Target, a bacterial acetyltransferase: MIILDTPDLRLRPWKPEDYAPFRALNGSPDVMRFFPACLSGAESDALADEIIRRFEKQNTFGFWAVEEKSSGAFTGFTGLNIPKLQFDFSPCTEIGWRLAKQFHGKGYATQAAKAVLHHAFAELDMSEIVAFTASVNRPSARVMEKIGMHYERDFAHPALPEGHPLQTHVLYKISQADYRTQQT

Starting minibinder, 71 residues: LSKENYTLEEILEEFEELKRLVEEDPGSEEFREKYEEFSEIYWDLWLSGFAAAFGGMRPEFRRILSEYLRR

Predicted complex (target, then binder):
């Protein structure tokens, strides 16, 4: 299993000790405000199991557990995913993250996501990474900009009804060529 | 199905089949296999931040998850 290091963070394999703080994260209204509900403990465990299973199948990428080096605390997850829902921009590989509220405002999502982009482009030789979120999720869009992604367009989420407050999404992209140019 | 991705209509069809199987026999191999296929799709929606559309699915899926975890 691959480990990615940043100045303050370790992106590492999930371990049994992560399940309890992950339940707290998924039970937090602040963290889950752009989702239809908070998750129960059983649901959070099932989600962690799926993240681990998917990472085992893919081997070289997935959603890493993100550990704060100074405290050893589990902060959330960051990584790459191939979405199961079809969009008009499919096929794609997306980058995403979810951090516990107490770790927001520290630049951790940006740090972790940059390490993931480096892995995707430099180690895995991927051609393009996308990110998308509800248009109202401005903090996540800000992170997309900070990691060098470019706004592409708005789109309506294909599985949300017209008028739903989360229906409008923003799409950001970064190509391998863009990434390499930014490193010079 | 061993597809890379699914339309909304395809996901809803898979969920209806899963509901039918759990109602018929939650102990069957057919139910357990379909659950394992569908749970990958279901949790992907929560990973990608797009779960809102499938919030109506959640009460039934929680029951199905509970049945799957029984042995």

The binder's second helix lies against a target surface that combines nonpolar side chains (M32, F35, L39, L47, F63) with charged ones (E43, E50, R54, R98). Its N-terminal loop runs along target K84 to Q86, its third helix meets target E43, and the loop between those two helices reaches target A159. All structures and binding outcomes here are computed, not measured.

## Round 1

Problem: Which is predicted to bind more strongly, the starting design or its N5L/Y6Q/I11L variant?

Solution: The starting design, by far. Binder L5 loses the contact N5 makes with target Q86, and L11 only grazes target L85, where I11 packs. Binder Q6 keeps the backbone hydrogen bonds to target K84 and Q86. Looser packing may contribute, but no single substitution can be blamed.

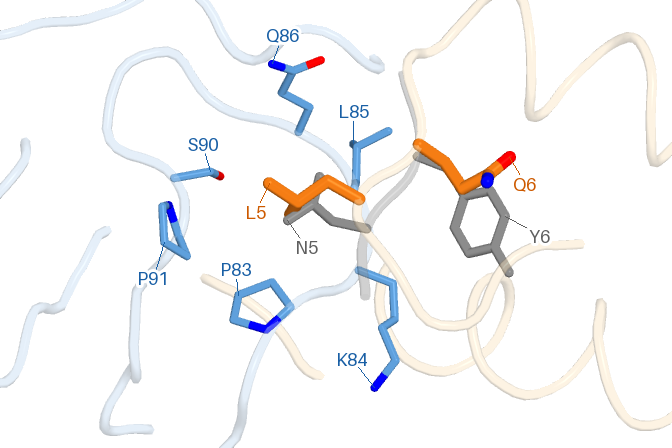
N5L/Y6Q beside target P83 to Q86, with old side chains gray, new ones orange and target residues blue. Throughout, dashed lines are the polar contacts of just the one model drawn; a bond that most other predictions lack is treated as absent in the text.

## Round 2

Problem: Where does E4L/N5Y/S48I land in predicted binding relative to the starting design?

Solution: Below it. Binder position 4 stays marginal, Y5 rests on target Q86 and S90 without the former hydrogen bond, and I48 presses on target E94 and F132, which serine only brushes. A nonpolar group against a carboxylate may be costly, though that effect is not isolated.

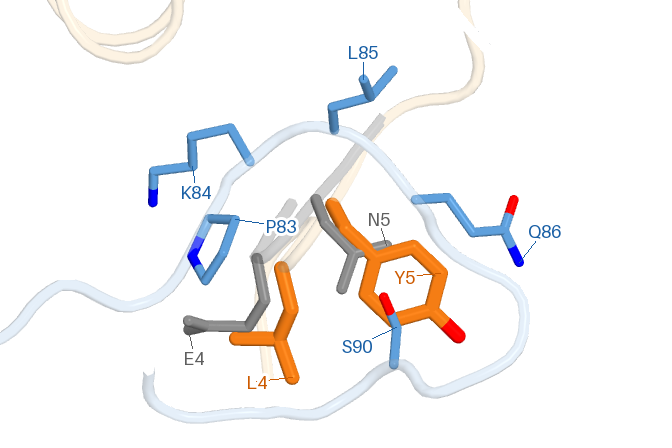
E4L/N5Y near target P83, K84, Q86 and S90.

## Round 3

Problem: Does predicted binding survive W43D intact?

Solution: No, it weakens. The tryptophan spans target L39, E43, A46, L47 and E50, whereas aspartate reaches only A46 and E50. It probably suffers both from covering less surface and from bringing a negative charge close to target E50.

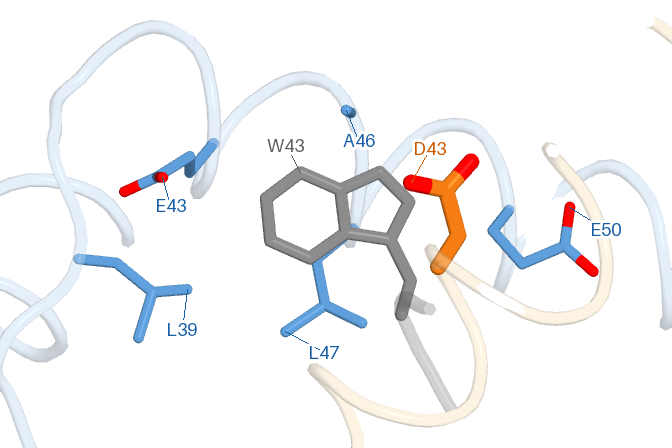
W43D with target L39, E43, A46, L47 and E50.

## Round 4

Problem: What is Y42N expected to do to binding?

Solution: Likely diminish it. The tyrosine only skims target E43, and asparagine makes no lasting contact, so the contacts do not explain the loss.

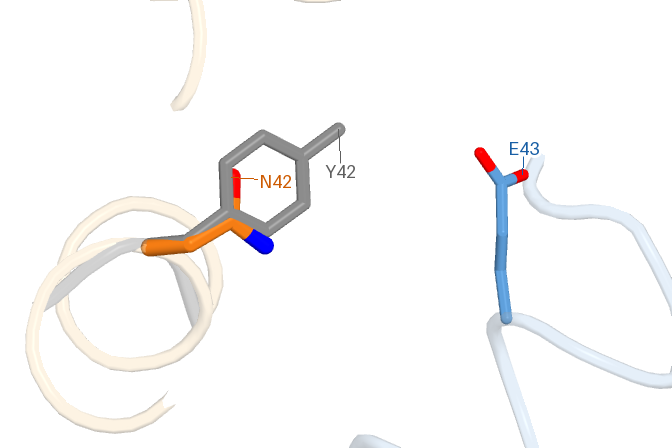
Y42N and target E43.

## Round 5

Problem: I need predicted binding at least as good as the starting design's. Does L47V/S48D/L65F clear that bar?

Solution: No, it falls short. Binder L47 fits against target L47, I51, F63 and F77; the shorter valine loses I51 and F77, though its backbone bonds to target R98. Binder D48 gains a salt bridge to that arginine, while F65 keeps target A46 but loses E43. Lost nonpolar packing may outweigh the polar gains.

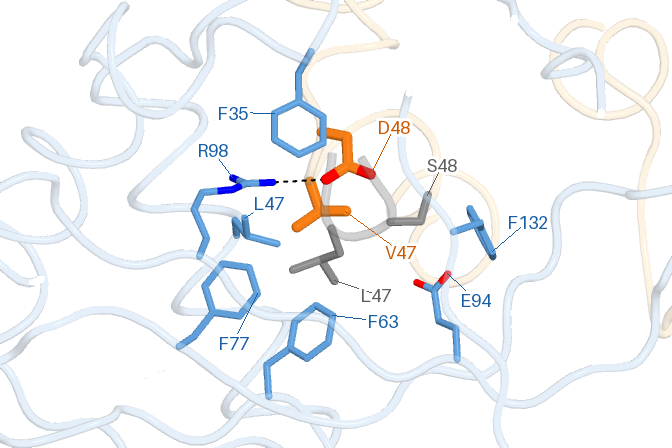
L47V/S48D among target L47, F63, F77, E94 and R98.

## Round 6

Problem: Rank I11M/E40K/S48D against the starting design: which has the stronger modelled binding?

Solution: The starting design, by a wide margin. Binder M11 lets go of target L85. Reversing the charge at binder position 40 removes a salt bridge to target K84 and puts lysine near target K57, while binder D48 now sits near target E94. The two like-charge pairs plausibly add to the cost.

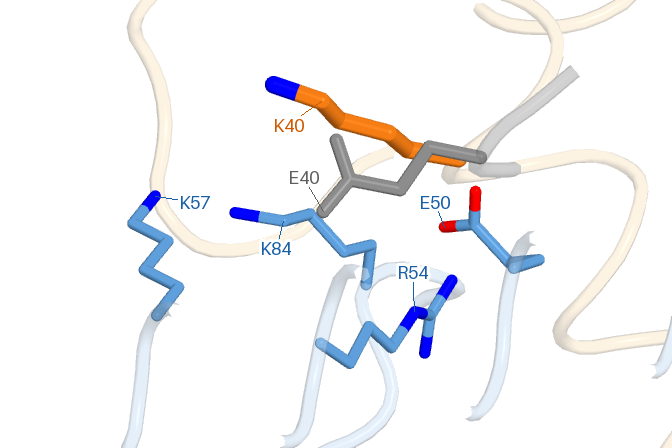
E40K with target E50, R54, K57 and K84.

## Round 7

Problem: Where do the predictions place N5I/F50P/A51G relative to the starting design?

Solution: Above it, so all three substitutions carry forward. Binder I5 exchanges contact with target K84 and a hydrogen bond for packing across target Q86 and P91. Binder P50 gives up the phenylalanine's packing against target F87, F132, H157 and H169, and G51 leaves target P36, while binder S48 settles against target F132. The contacts alone hardly explain the gain; proline and glycine may favor a more suitable loop shape.

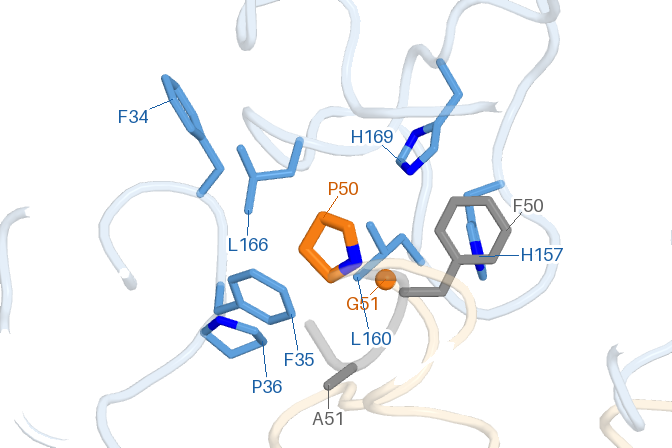
F50P/A51G near target F35, P36, H157 and H169.

## Round 8

Problem: Does the new best design's predicted binding survive L1M?

Solution: Yes, essentially intact. Neither side chain holds a contact with the target, and the substitution is not kept.

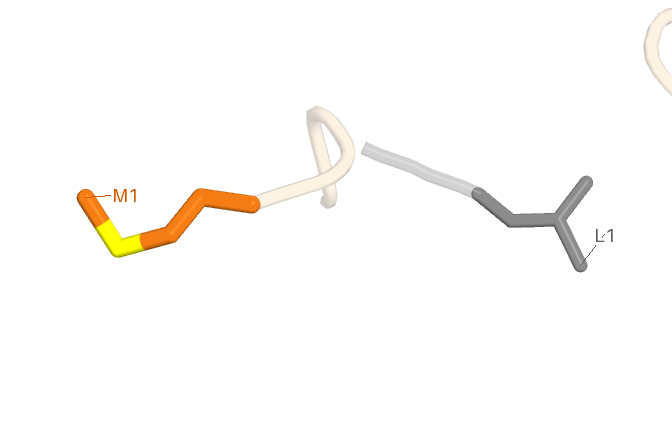
L1M, with the old binder laid onto the new pose and no target residue close enough to draw.

## Round 9

Problem: What is W43D expected to do to binding now that N5I/F50P/A51G is in place?

Solution: Likely diminish it again. Of the tryptophan's broad footprint, aspartate retains only target L47 and E50, with its charge once more close to E50. The same result in two backgrounds suggests that this patch prefers a large nonpolar surface to a small acid.

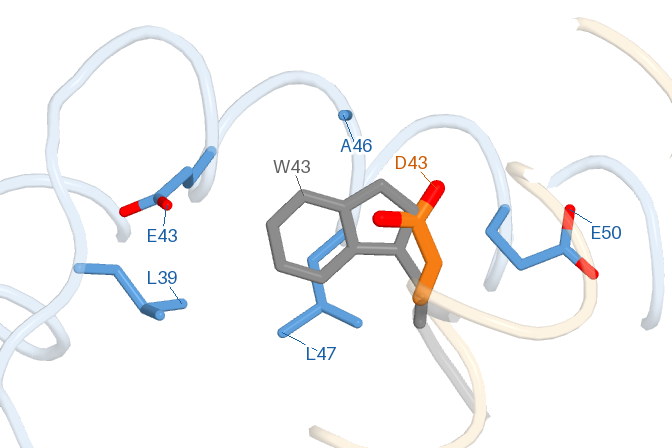
W43D against target L39, E43, A46, L47 and E50.

## Round 10

Problem: I need to match or beat the best design so far in predicted binding. Does S39K qualify?

Solution: No, it falls short. The serine has no stable target contact, while lysine brings a positive charge near target R53, so repulsion is a plausible cause. Contacts also shift along the binder's third helix, which clouds the explanation.

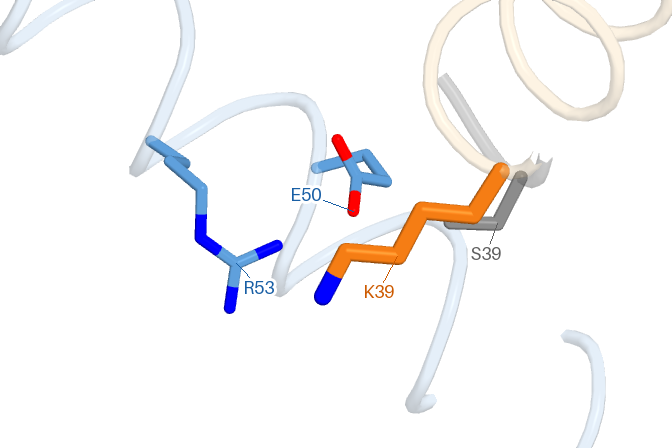
S39K beside target E50 and R53.

## Round 11

Problem: Which is predicted to bind more strongly, the R58I variant or the best design so far?

Solution: The variant appears stronger, and R58I is kept. The arginine touches target A37, hydrogen-bonds to the C38 backbone and forms a salt bridge with E43. Isoleucine instead rests on target P36. Meanwhile binder W46 gains target A37, and binder L8 gains target L85 and P158. The added nonpolar packing seems to repay the lost polar bonds.

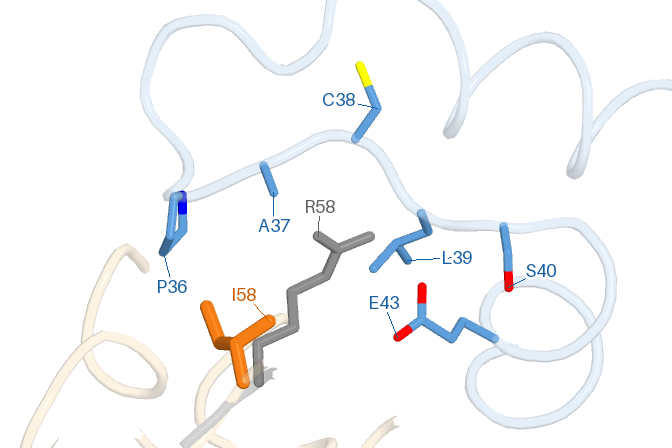
R58I with target P36, A37, C38 and E43.

## Round 12

Problem: Where does E40Q/W46E/R62M land in computed binding relative to the best design so far?

Solution: Far below it. Binder W46 covers target M32, F35, P36, A37 and L39; glutamate keeps only L39, although it pairs with target R98. Binder Q40 trades a salt bridge to target R53 for a hydrogen bond, and M62 loses the arginine's bonds to target C38 and E43. Uncovering the nonpolar patch probably hurts, but its share cannot be separated out.

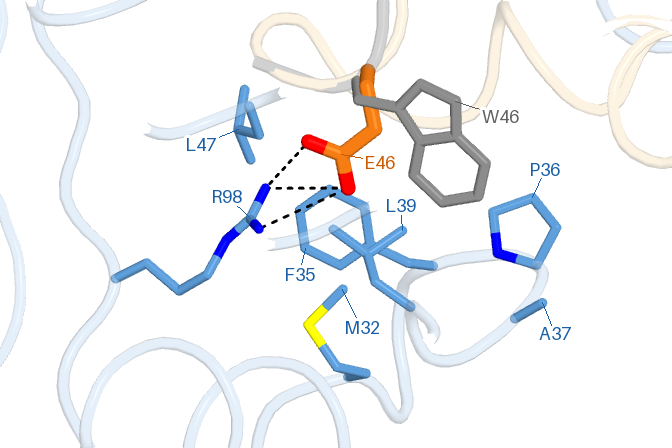
W46E among target M32, F35, P36, L39 and R98.

## Round 13

Problem: Does modelled binding survive F54S intact?

Solution: Yes, it is about unchanged. Serine still touches target A159, so the ring appears dispensable. Binder L8 loses target L85 and P158, while binder I11 picks up L85. The best design so far keeps F54.

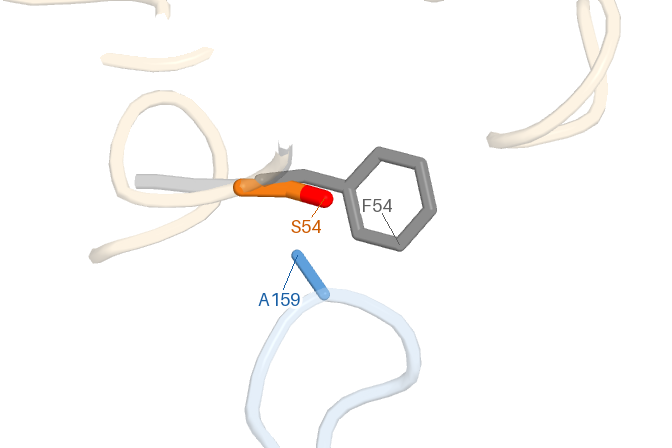
F54S next to target A159.

## Round 14

Problem: What is R62F predicted to do to binding?

Solution: Diminish it greatly. Phenylalanine still lies against target E43 but cannot reproduce the arginine's salt bridge to it or the hydrogen bond to the target C38 backbone. Binder L8 also loses contacts, but the same losses are tolerated in round 13, which points toward the missing polar bonds.

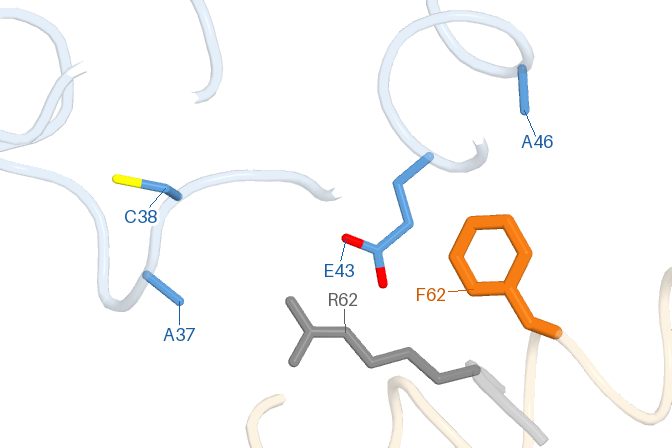
R62F with target A37, C38, E43 and A46.

## Round 15

Problem: I need predicted binding no weaker than that of the best design so far. Does L47G/P50R/R62I deliver it?

Solution: No, it falls far short. Glycine all but vacates the target's L47, I51, F63 and F77 patch, and binder I62 loses the bonds to target C38 and E43. Binder P50, by now nestled against target P36, H157, L160 and H169, gives way to an arginine that bonds to target E94 and the F132 backbone. Those new bonds apparently cannot offset the combined losses.

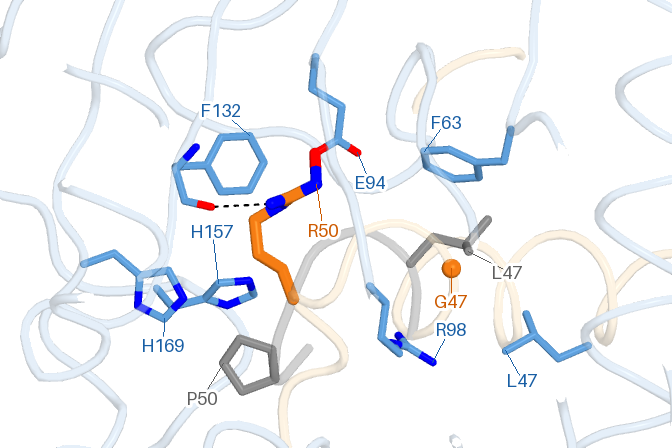
L47G/P50R near target L47, F63, E94 and F132, with the old binder laid onto the new pose.

## The resulting design

The best design overall carries N5I/F50P/A51G/R58I and is predicted to bind far better than the start: LSKEIYTLEEILEEFEELKRLVEEDPGSEEFREKYEEFSEIYWDLWLSGPGAAFGGMIPEFRRILSEYLRR

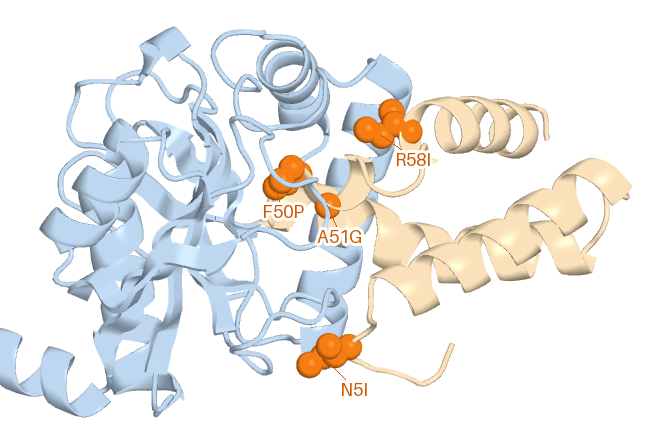
The whole final complex, with the target pale blue, the binder pale orange and side chains that differ from the start as orange spheres.

The predictions favor large nonpolar side chains on the binder's second helix: W43 across the target helix, W46 on the target's M32 to L39 loop, and L47 against target I51, F63 and F77. The evidence is direct for W43, while W46 and L47 change only alongside other residues. Around this core, the predictions favor arginine at binder position 62, reaching target E43 and C38, isoleucine over arginine at 58, and tyrosine over asparagine at 42. Binder I5, P50 and G51 are favored as a set. Binder D44 bonds to target R54, N81 and K84, but its importance is untested.

The predictions argue against shrinking the core side chains or making binder position 62 nonpolar. They also suggest avoiding like charges across the interface, such as an acid near target E50 or a lysine near target R53.